User: The target is phosphinothricin N-acetyltransferase from Bifidobacterium tsurumiense: MISIERDCYGYVKYRVRTILGMATIRMAQDSDIQAITDIYNQAVSAGGSTADLQPRTIEQRLEWVHSHTPREQYPVMVMEENHQVVAFGSLSRFHPRSGYDGVVELSYYVDESARGHGIATEMVQWLLDEAKHRGHRMATALIFADNAGSIALMEHYGFSRFGLLPRACYDGSRFLDMSYWCKEL

The starting design is a 66-residue minibinder: SRLARAVEREMQKVLAQVAADPRRKSFIFTVQGQRYLLFVNPRFSEAETAEAVREAFADLYRVLSQ

In silico complex, binder last:
Amino acid sequence: MISIERDCYGYVKYRVRTILGMATIRMAQDSDIQAITDIYNQAVSAGGSTADLQPRTIEQRLEWVHSHTPREQYPVMVMEENHQVVAFGSLSRFHPRSGYDGVVELSYYVDESARGHGIATEMVQWLLDEAKHRGHRMATALIFADNAGSIALMEHYGFSRFGLLPRACYDGSRFLDMSYWCKEL
Amino acid sequence: SRLARAVEREMQKVLAQVAADPRRKSFIFTVQGQRYLLFVNPRFSEAETAEAVREAFADLYRVLSQ
């Protein structure tokens, strides 16, 4: 396992790290639903990255996966490492009106045991590549304004913020601002 | 020399990606069958990103050649 970081004047210049070896990104199958549900519920429990306040059931997450239709335009994908699902992501329709066809919302979640930014970065890169290859023209992301990690990743991939909806989302104790990001493909 | 050529080839592919999309600051590449992720500071200009890429591959080469 290699990890190289070069810093300069109090900021990170670059980081190189090994991606664990046998990773595969593929379309989600129904057999992945336990892993997808477990990963998602980790984000629910941690807070700050999803608007769901209560853990989702397997049936609810399966319905969510199946709502991504047609699959060729709006896939749900998983990342496997060493035959284990460690992340999932999706391209979702941004808006039901057909004038918005070609605009997708991307989302991604990483299993907490799978460590950090490298997997999320690989998922975002893959989702952007898939969106482009499937003929979409714009990617969007909706991110709580205080989710510094996801915001940094959006900036890292060249997204621009196009909106802020103040106090849009209740988290169980207060209303959080929602930031809206986009990148042309 | 075989390692050096592989590292040089992958570096040139990443530099081409920087030129094609100067806002991109993450790159996945493979050297000798091992996959790597390179992050570059997202606030860097295109020129700073290209310099960081060259430095990162030089560091990787030094580590792999030990």
């Amino acid at each position: 396992m290699i990890s190289i970081e070069r810093d300069c004047y109090g900021y990170v210049k670059y980081r190189v790290r090994t991606i664990l070896g046998m990773a595969t990104i593929r379309m989600a199958q129904d057999s992945d639903i336990q892993a997808i549900t477990d990963i998602y519920n980790q984000a629910v429990s941690a807070g700050g990255s999803t608007a769901d306040l209560q853990p989702r059931t397997i049936e609810q997450r399966l319905e969510w996966v199946h709502s991504h239709t047609p699959r060729e335009q709006y896939p749900v994908m998983v990342m496997e490492e060493n035959h284990q699902v460690v992340a999932f992501g999706s391209l979702s329709r941004f808006h039901p009106r057909s004038g918005y066809d070609g605009v997708v919302e991307l989302s991604y979640y990483v299993d907490e045991s799978a460590r950090g930014h490298g997997i999320a970065t690989e998922m975002v890169q893959w989702l952007l590549d898939e969106a482009k290859h499937r003929g979409h023209r714009m990617a969007t992301a909706l991110i709580f304004a205080d989710n510094a990690g996801s915001i940094a990743l959006m900036e890292h991939y060249g997204f621009s913020r196009f909106g802020l909806l103040p106090r849009a989302c209740y988290d169980g104790s207060r209303f959080l601002d929602m930031s809206y990001w986009c990148k042309e493909l | 020399s075989r390692l050096a050529r592989a590292v040089e080839r992958e570096m040139q592919k990443v530099l081409a990606q920087v030129a094609a999309d100067p806002r991109r600051k993450s790159f996945i590449f493979t050297v000798q069958g091992q996959r790597y992720l390179l992050f570059v500071n997202p606030r860097f200009s295109e020129a700073e990103t290209a310099e960081a890429v060259r430095e990162a591959f030089a560091d990787l080469y030094r580590v792999l050649s030990q």

Where do they meet?

Expert: The binder's second strand pairs with the target strand running from Lys13 toward Ile19. Its first strand and the preceding loop lie against target helices bearing Glu122, Gln125, His156 and Tyr157, while its second helix covers the target's Ile2, Ile4 and Tyr14. All structures and outcomes here come from computation, not experiment. Each step makes substitutions in the binder and is compared with the parent sequence, the best design so far.

User: What happens with Ser26Thr and Phe39Pro together?

Expert: The pair ranks worse and is dropped. In the parent sequence, Ser26 touches the target's His156 and Tyr157, and Phe39 forms a backbone hydrogen bond with the target's Arg15. The variant cannot be placed reliably. Proline lacks an amide hydrogen and may disrupt strand pairing, but neither substitution is isolated.

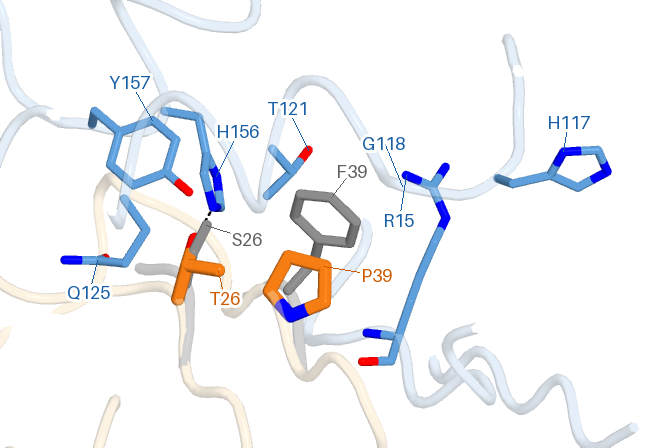
Ser26Thr and Phe39Pro near target Arg15, His156 and Tyr157, with old side chains gray, new ones orange and target residues blue. These views use one predicted model apiece and draw its polar contacts as dashes; the text counts only contacts that most of the models share.

User: And Phe39Asp?

Expert: Computed binding goes up, making this the parent sequence. Like phenylalanine, aspartate pairs with the backbone of the target's Arg15 and touches His156, so the ring seems dispensable. Elsewhere, binder Arg23 and Arg35 gain hydrogen bonds to the target backbone. Nearby target arginines may suit a negative charge, though no salt bridge appears.

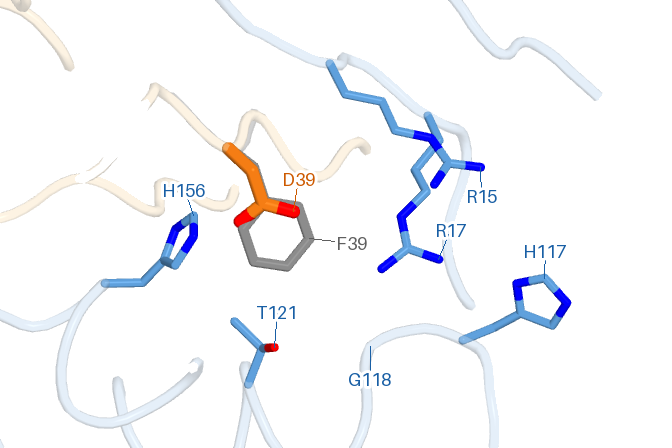
Phe39Asp with target Arg15, Arg17 and His156.

User: What does Arg23Gly do?

Expert: It is predicted to be advantageous and is carried forward. This loop arginine hydrogen-bonds to the target's Gly158, Phe159 and Ser160; glycine instead makes a backbone-to-backbone bond with Gly158. Its flexibility may let the loop settle closer. Binder Val40 and Pro42 also gain contacts with the target's His156 and Glu155, respectively.

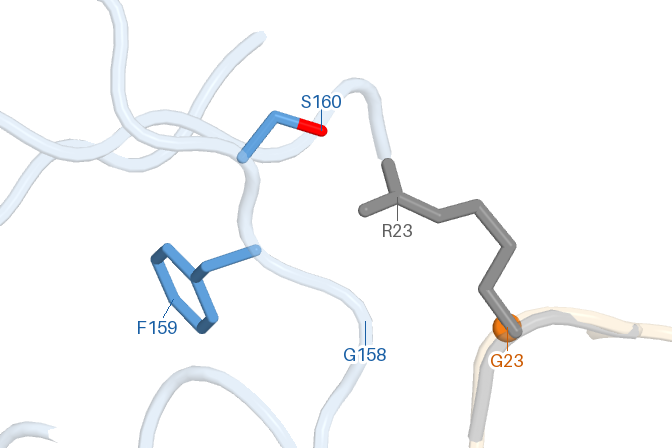
Arg23Gly with target Gly158, Phe159 and Ser160.

User: How about Arg24Gln, next door?

Expert: It ranks better and joins the parent sequence. Arginine hydrogen-bonds to the target's Gln125 and rests against Tyr157, whereas glutamine keeps only the Tyr157 contact. The contacts alone do not explain the gain.

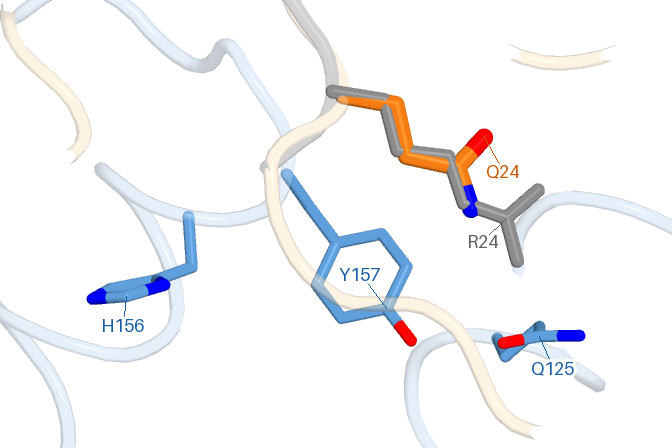
Arg24Gln with target Gln125 and Tyr157.

User: What comes of Phe44Met with Val63Ala?

Expert: Together they are predicted to boost binding, and both stay. In the loop after the second strand, methionine keeps phenylalanine's contact with the target's Lys13 but loses Tyr11. In the second helix, alanine only grazes the target's Ile2 and Ile4, which valine lies against. These thinner contacts offer no clear explanation, and neither substitution can be credited alone.

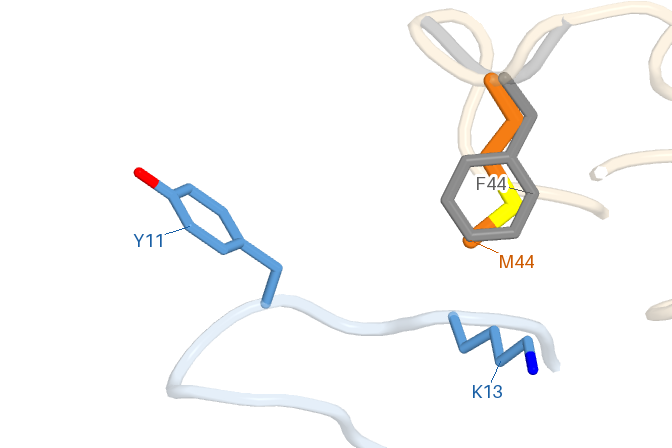
Phe44Met with target Tyr11 and Lys13.

User: And Pro42Met with Leu60Trp?

Expert: Computed binding goes down sharply, so both are discarded. Methionine touches the target's Glu155 and His156, as proline does, and tryptophan extends leucine's reach from the target's Ile2 to Val16. However, binder Gly23 loses its backbone bond and Tyr36 loses the target's Ile2. A looser loop or a crowded helix face could be responsible.

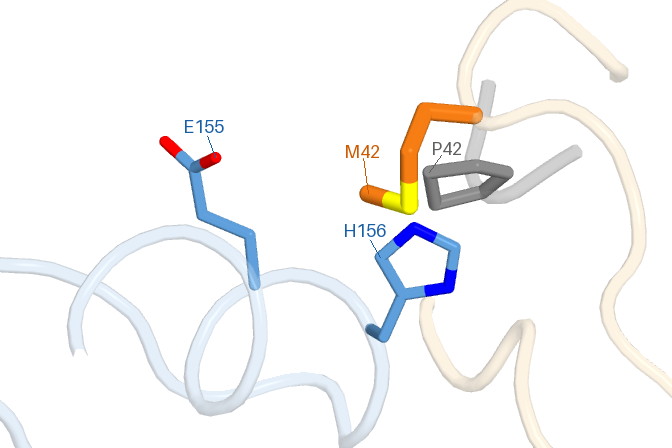
Pro42Met with target Glu155 and His156.

User: How does Ala56Asn fare?

Expert: It is computed to be unfavorable and is not kept. Alanine in the second helix sits against the target's Tyr14. Asparagine adds a hydrogen bond there and reaches Val16, while binder Ser26 loses a hydrogen bond to the target's His156. A larger polar group may fit poorly on this greasy patch.

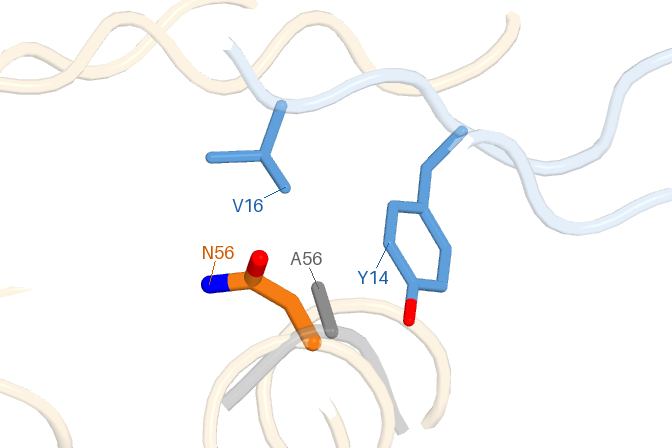
Ala56Asn with target Tyr14 and Val16.

User: What about Leu37Asn?

Expert: It ranks far worse, leaving the parent sequence in place. Leucine, in the second strand, pairs with the backbone of the target's Arg17 and nestles against Ile19. With asparagine, no dependable arrangement of the complex emerges, suggesting that this spot needs a well-fitting hydrophobic side chain.

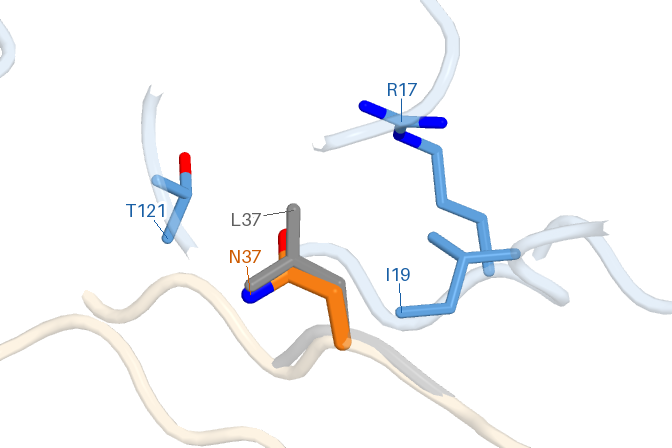
Leu37Asn, laid onto the earlier design's pose, with target Arg17, Ile19 and Thr121.

User: What is the effect of Ser26Asn?

Expert: It is predicted to diminish binding greatly and is dropped. By this step, serine in the first strand bonds to the target's His156 through both backbone and side chain. Asparagine still hydrogen-bonds to His156 but loses the backbone pairing, and binder Gln24 loses the target's Tyr157. The space probably suits something as small as serine.

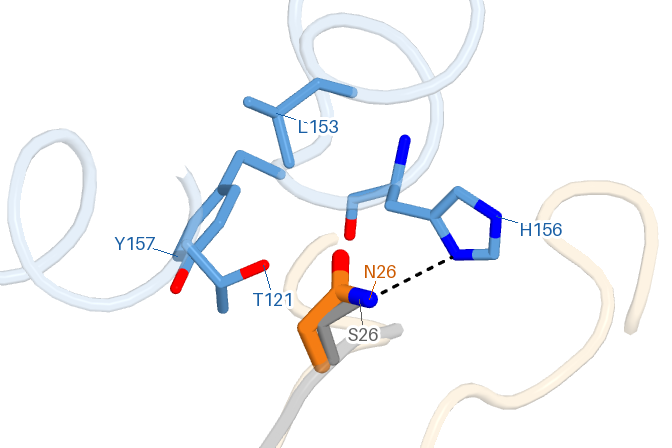
Ser26Asn with target His156 and Tyr157.

User: And Ile28Leu?

Expert: It is predicted to be tolerated, with no real gain, so isoleucine stays. Both isomers reach from the first strand to the target's Thr121 and Glu122. Leucine gives up the target's Ile19, while binder Gln24 gains a hydrogen bond to Gln125, perhaps an even trade.

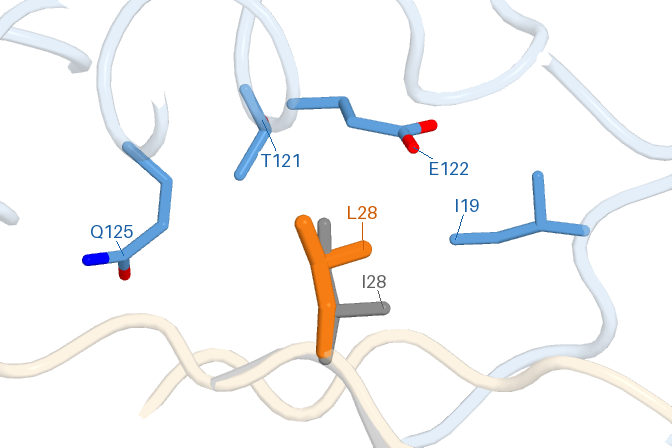
Ile28Leu with target Ile19, Thr121, Glu122 and Gln125.

User: How does Gly23Ile compare?

Expert: It is computed to be strongly unfavorable, and glycine remains. Isoleucine touches the target's Gly158 but loses the backbone-to-backbone bond. Since glycine also outranks arginine here, the loop may need a conformation that bulky residues adopt less easily.

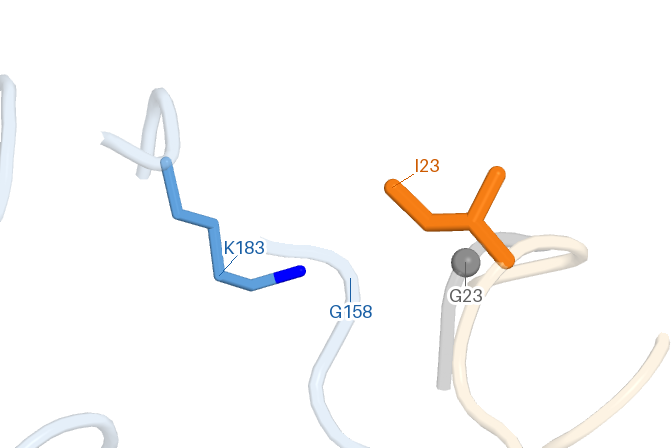
Gly23Ile with target Gly158 and Lys183.

User: What does Lys25Tyr do in that loop?

Expert: Computed binding goes down steeply, so lysine is retained. Both residues touch the target's His156 and pair with its backbone, but binder Pro42 loses the target's Glu155 and Arg35 loses Met22. Lysine's charge may suit nearby Glu155, though with no salt bridge seen, the cause is uncertain.

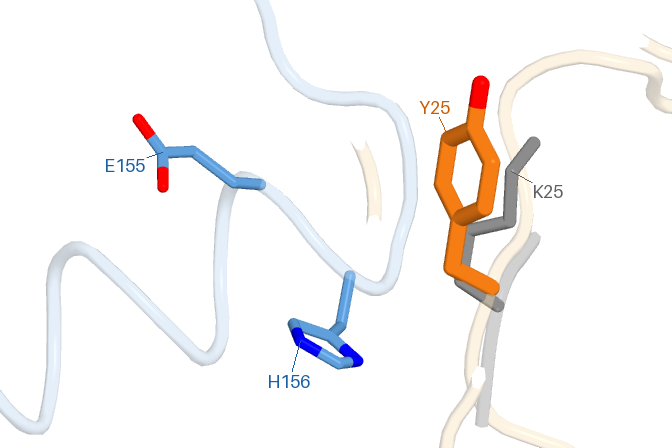
Lys25Tyr with target Glu155 and His156.

User: And Arg35Met?

Expert: It is predicted to be very damaging and is set aside. Methionine preserves the second strand's pairing and contact with the target's Ile19. It loses arginine's salt bridge to the target's Glu122, hydrogen bond to the Gly21 backbone and contact with Met22. The charged tip likely matters because it ties the target's loop and helix to the binder.

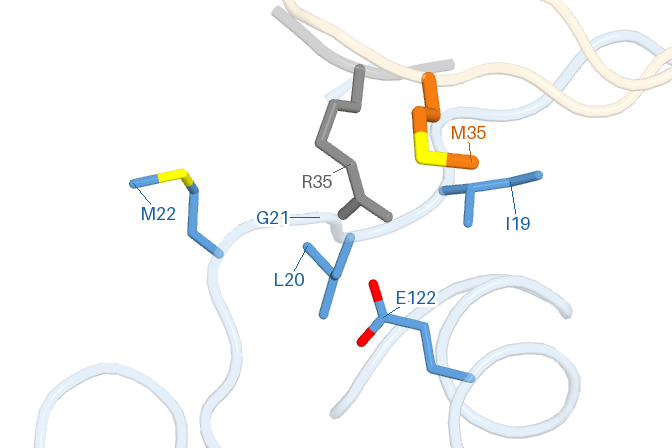
Arg35Met with target Ile19, Gly21, Met22 and Glu122.

User: What happens with Val40Gln?

Expert: It ranks worse and is not carried forward. Valine's backbone, at the end of the second strand, hydrogen-bonds to the target's His156. Glutamine loses that bond and touches Tyr14 instead. Valine's preference for strands may help hold the backbone in position.

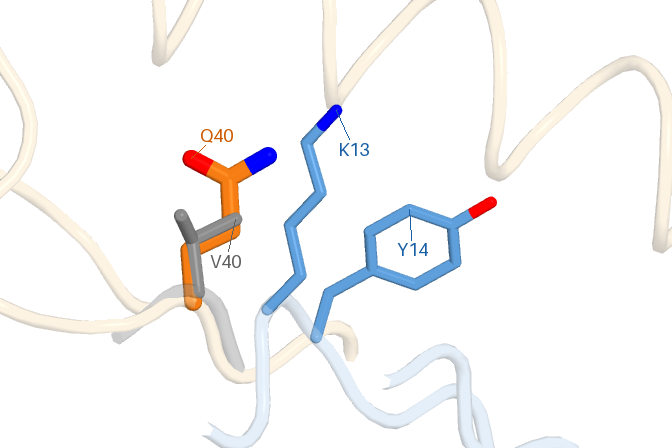
Val40Gln with target Lys13 and Tyr14.

User: How about Leu38Met with Arg62Lys?

Expert: The pair is computed to be about neutral, so the parent sequence stands. In the second strand, methionine trades leucine's contact with the target's Tyr14 for Val16. In the second helix, arginine sits near the target's like-charged Arg6, whereas lysine has no lasting partner. Any relief may be offset by binder Ser26 losing its backbone bond, but the effects cannot be separated.

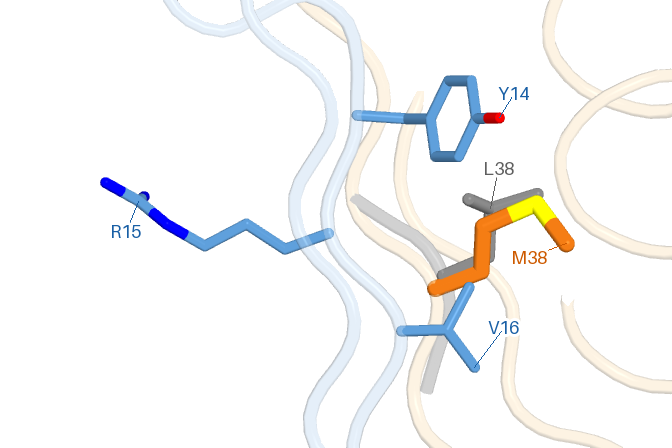
Leu38Met with target Tyr14 and Val16.

User: And Leu37Phe?

Expert: It is predicted to diminish binding substantially, so leucine stays. Phenylalanine keeps the pairing with the target's Arg17 and the Ile19 contact, and also presses against Arg17 and Gly118, while binder Arg35 loses the target's Met22. Taken with the asparagine result, this suggests that both size and hydrophobicity matter here.

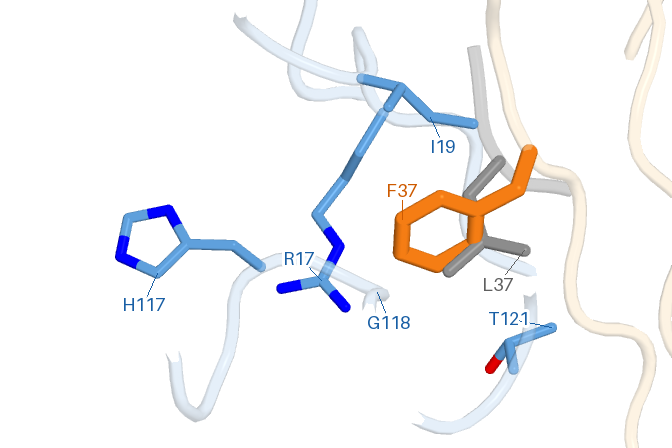
Leu37Phe with target Arg17, Ile19 and Gly118.

User: Which design is best overall?

Expert: The one carrying Arg23Gly, Arg24Gln, Phe39Asp, Phe44Met and Val63Ala, which ranks far better than the start and has a confidently predicted interface: SRLARAVEREMQKVLAQVAADPGQKSFIFTVQGQRYLLDVNPRMSEAETAEAVREAFADLYRALSQ

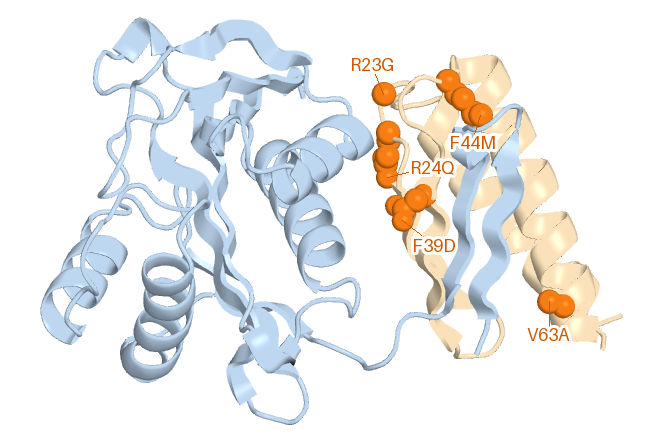
The final complex, with the target pale blue, the binder pale orange and side chains that differ from the start as orange spheres.

User: What does this target want from a binder?

Expert: The predictions favor a strand that pairs through binder positions 35, 37, 39 and 41 with the target's Ile19, Arg17, Arg15 and Lys13. Along it, they favor arginine at 35 for the target's Glu122, leucine at 37 for Ile19, aspartate over phenylalanine at 39, and valine at 40.

Around the target's His156 to Gly158, they favor close backbone bonding, with glycine at binder position 23, glutamine at 24, lysine at 25 and serine at 26. Position 28 accepts isoleucine or leucine. On the second helix, small Ala56 suits the target's Tyr14. Binder Glu55 and Asp59 form modelled salt bridges with the target's Lys13 and Arg6, though no step tests them.

The predictions argue against bulk at 23 and 26, tyrosine at 25, losing the charge at 35, asparagine or phenylalanine at 37, and polar amides at 40 and 56. Extra contacts alone are a poor guide, since several larger side chains touch more of the target yet lower predicted binding.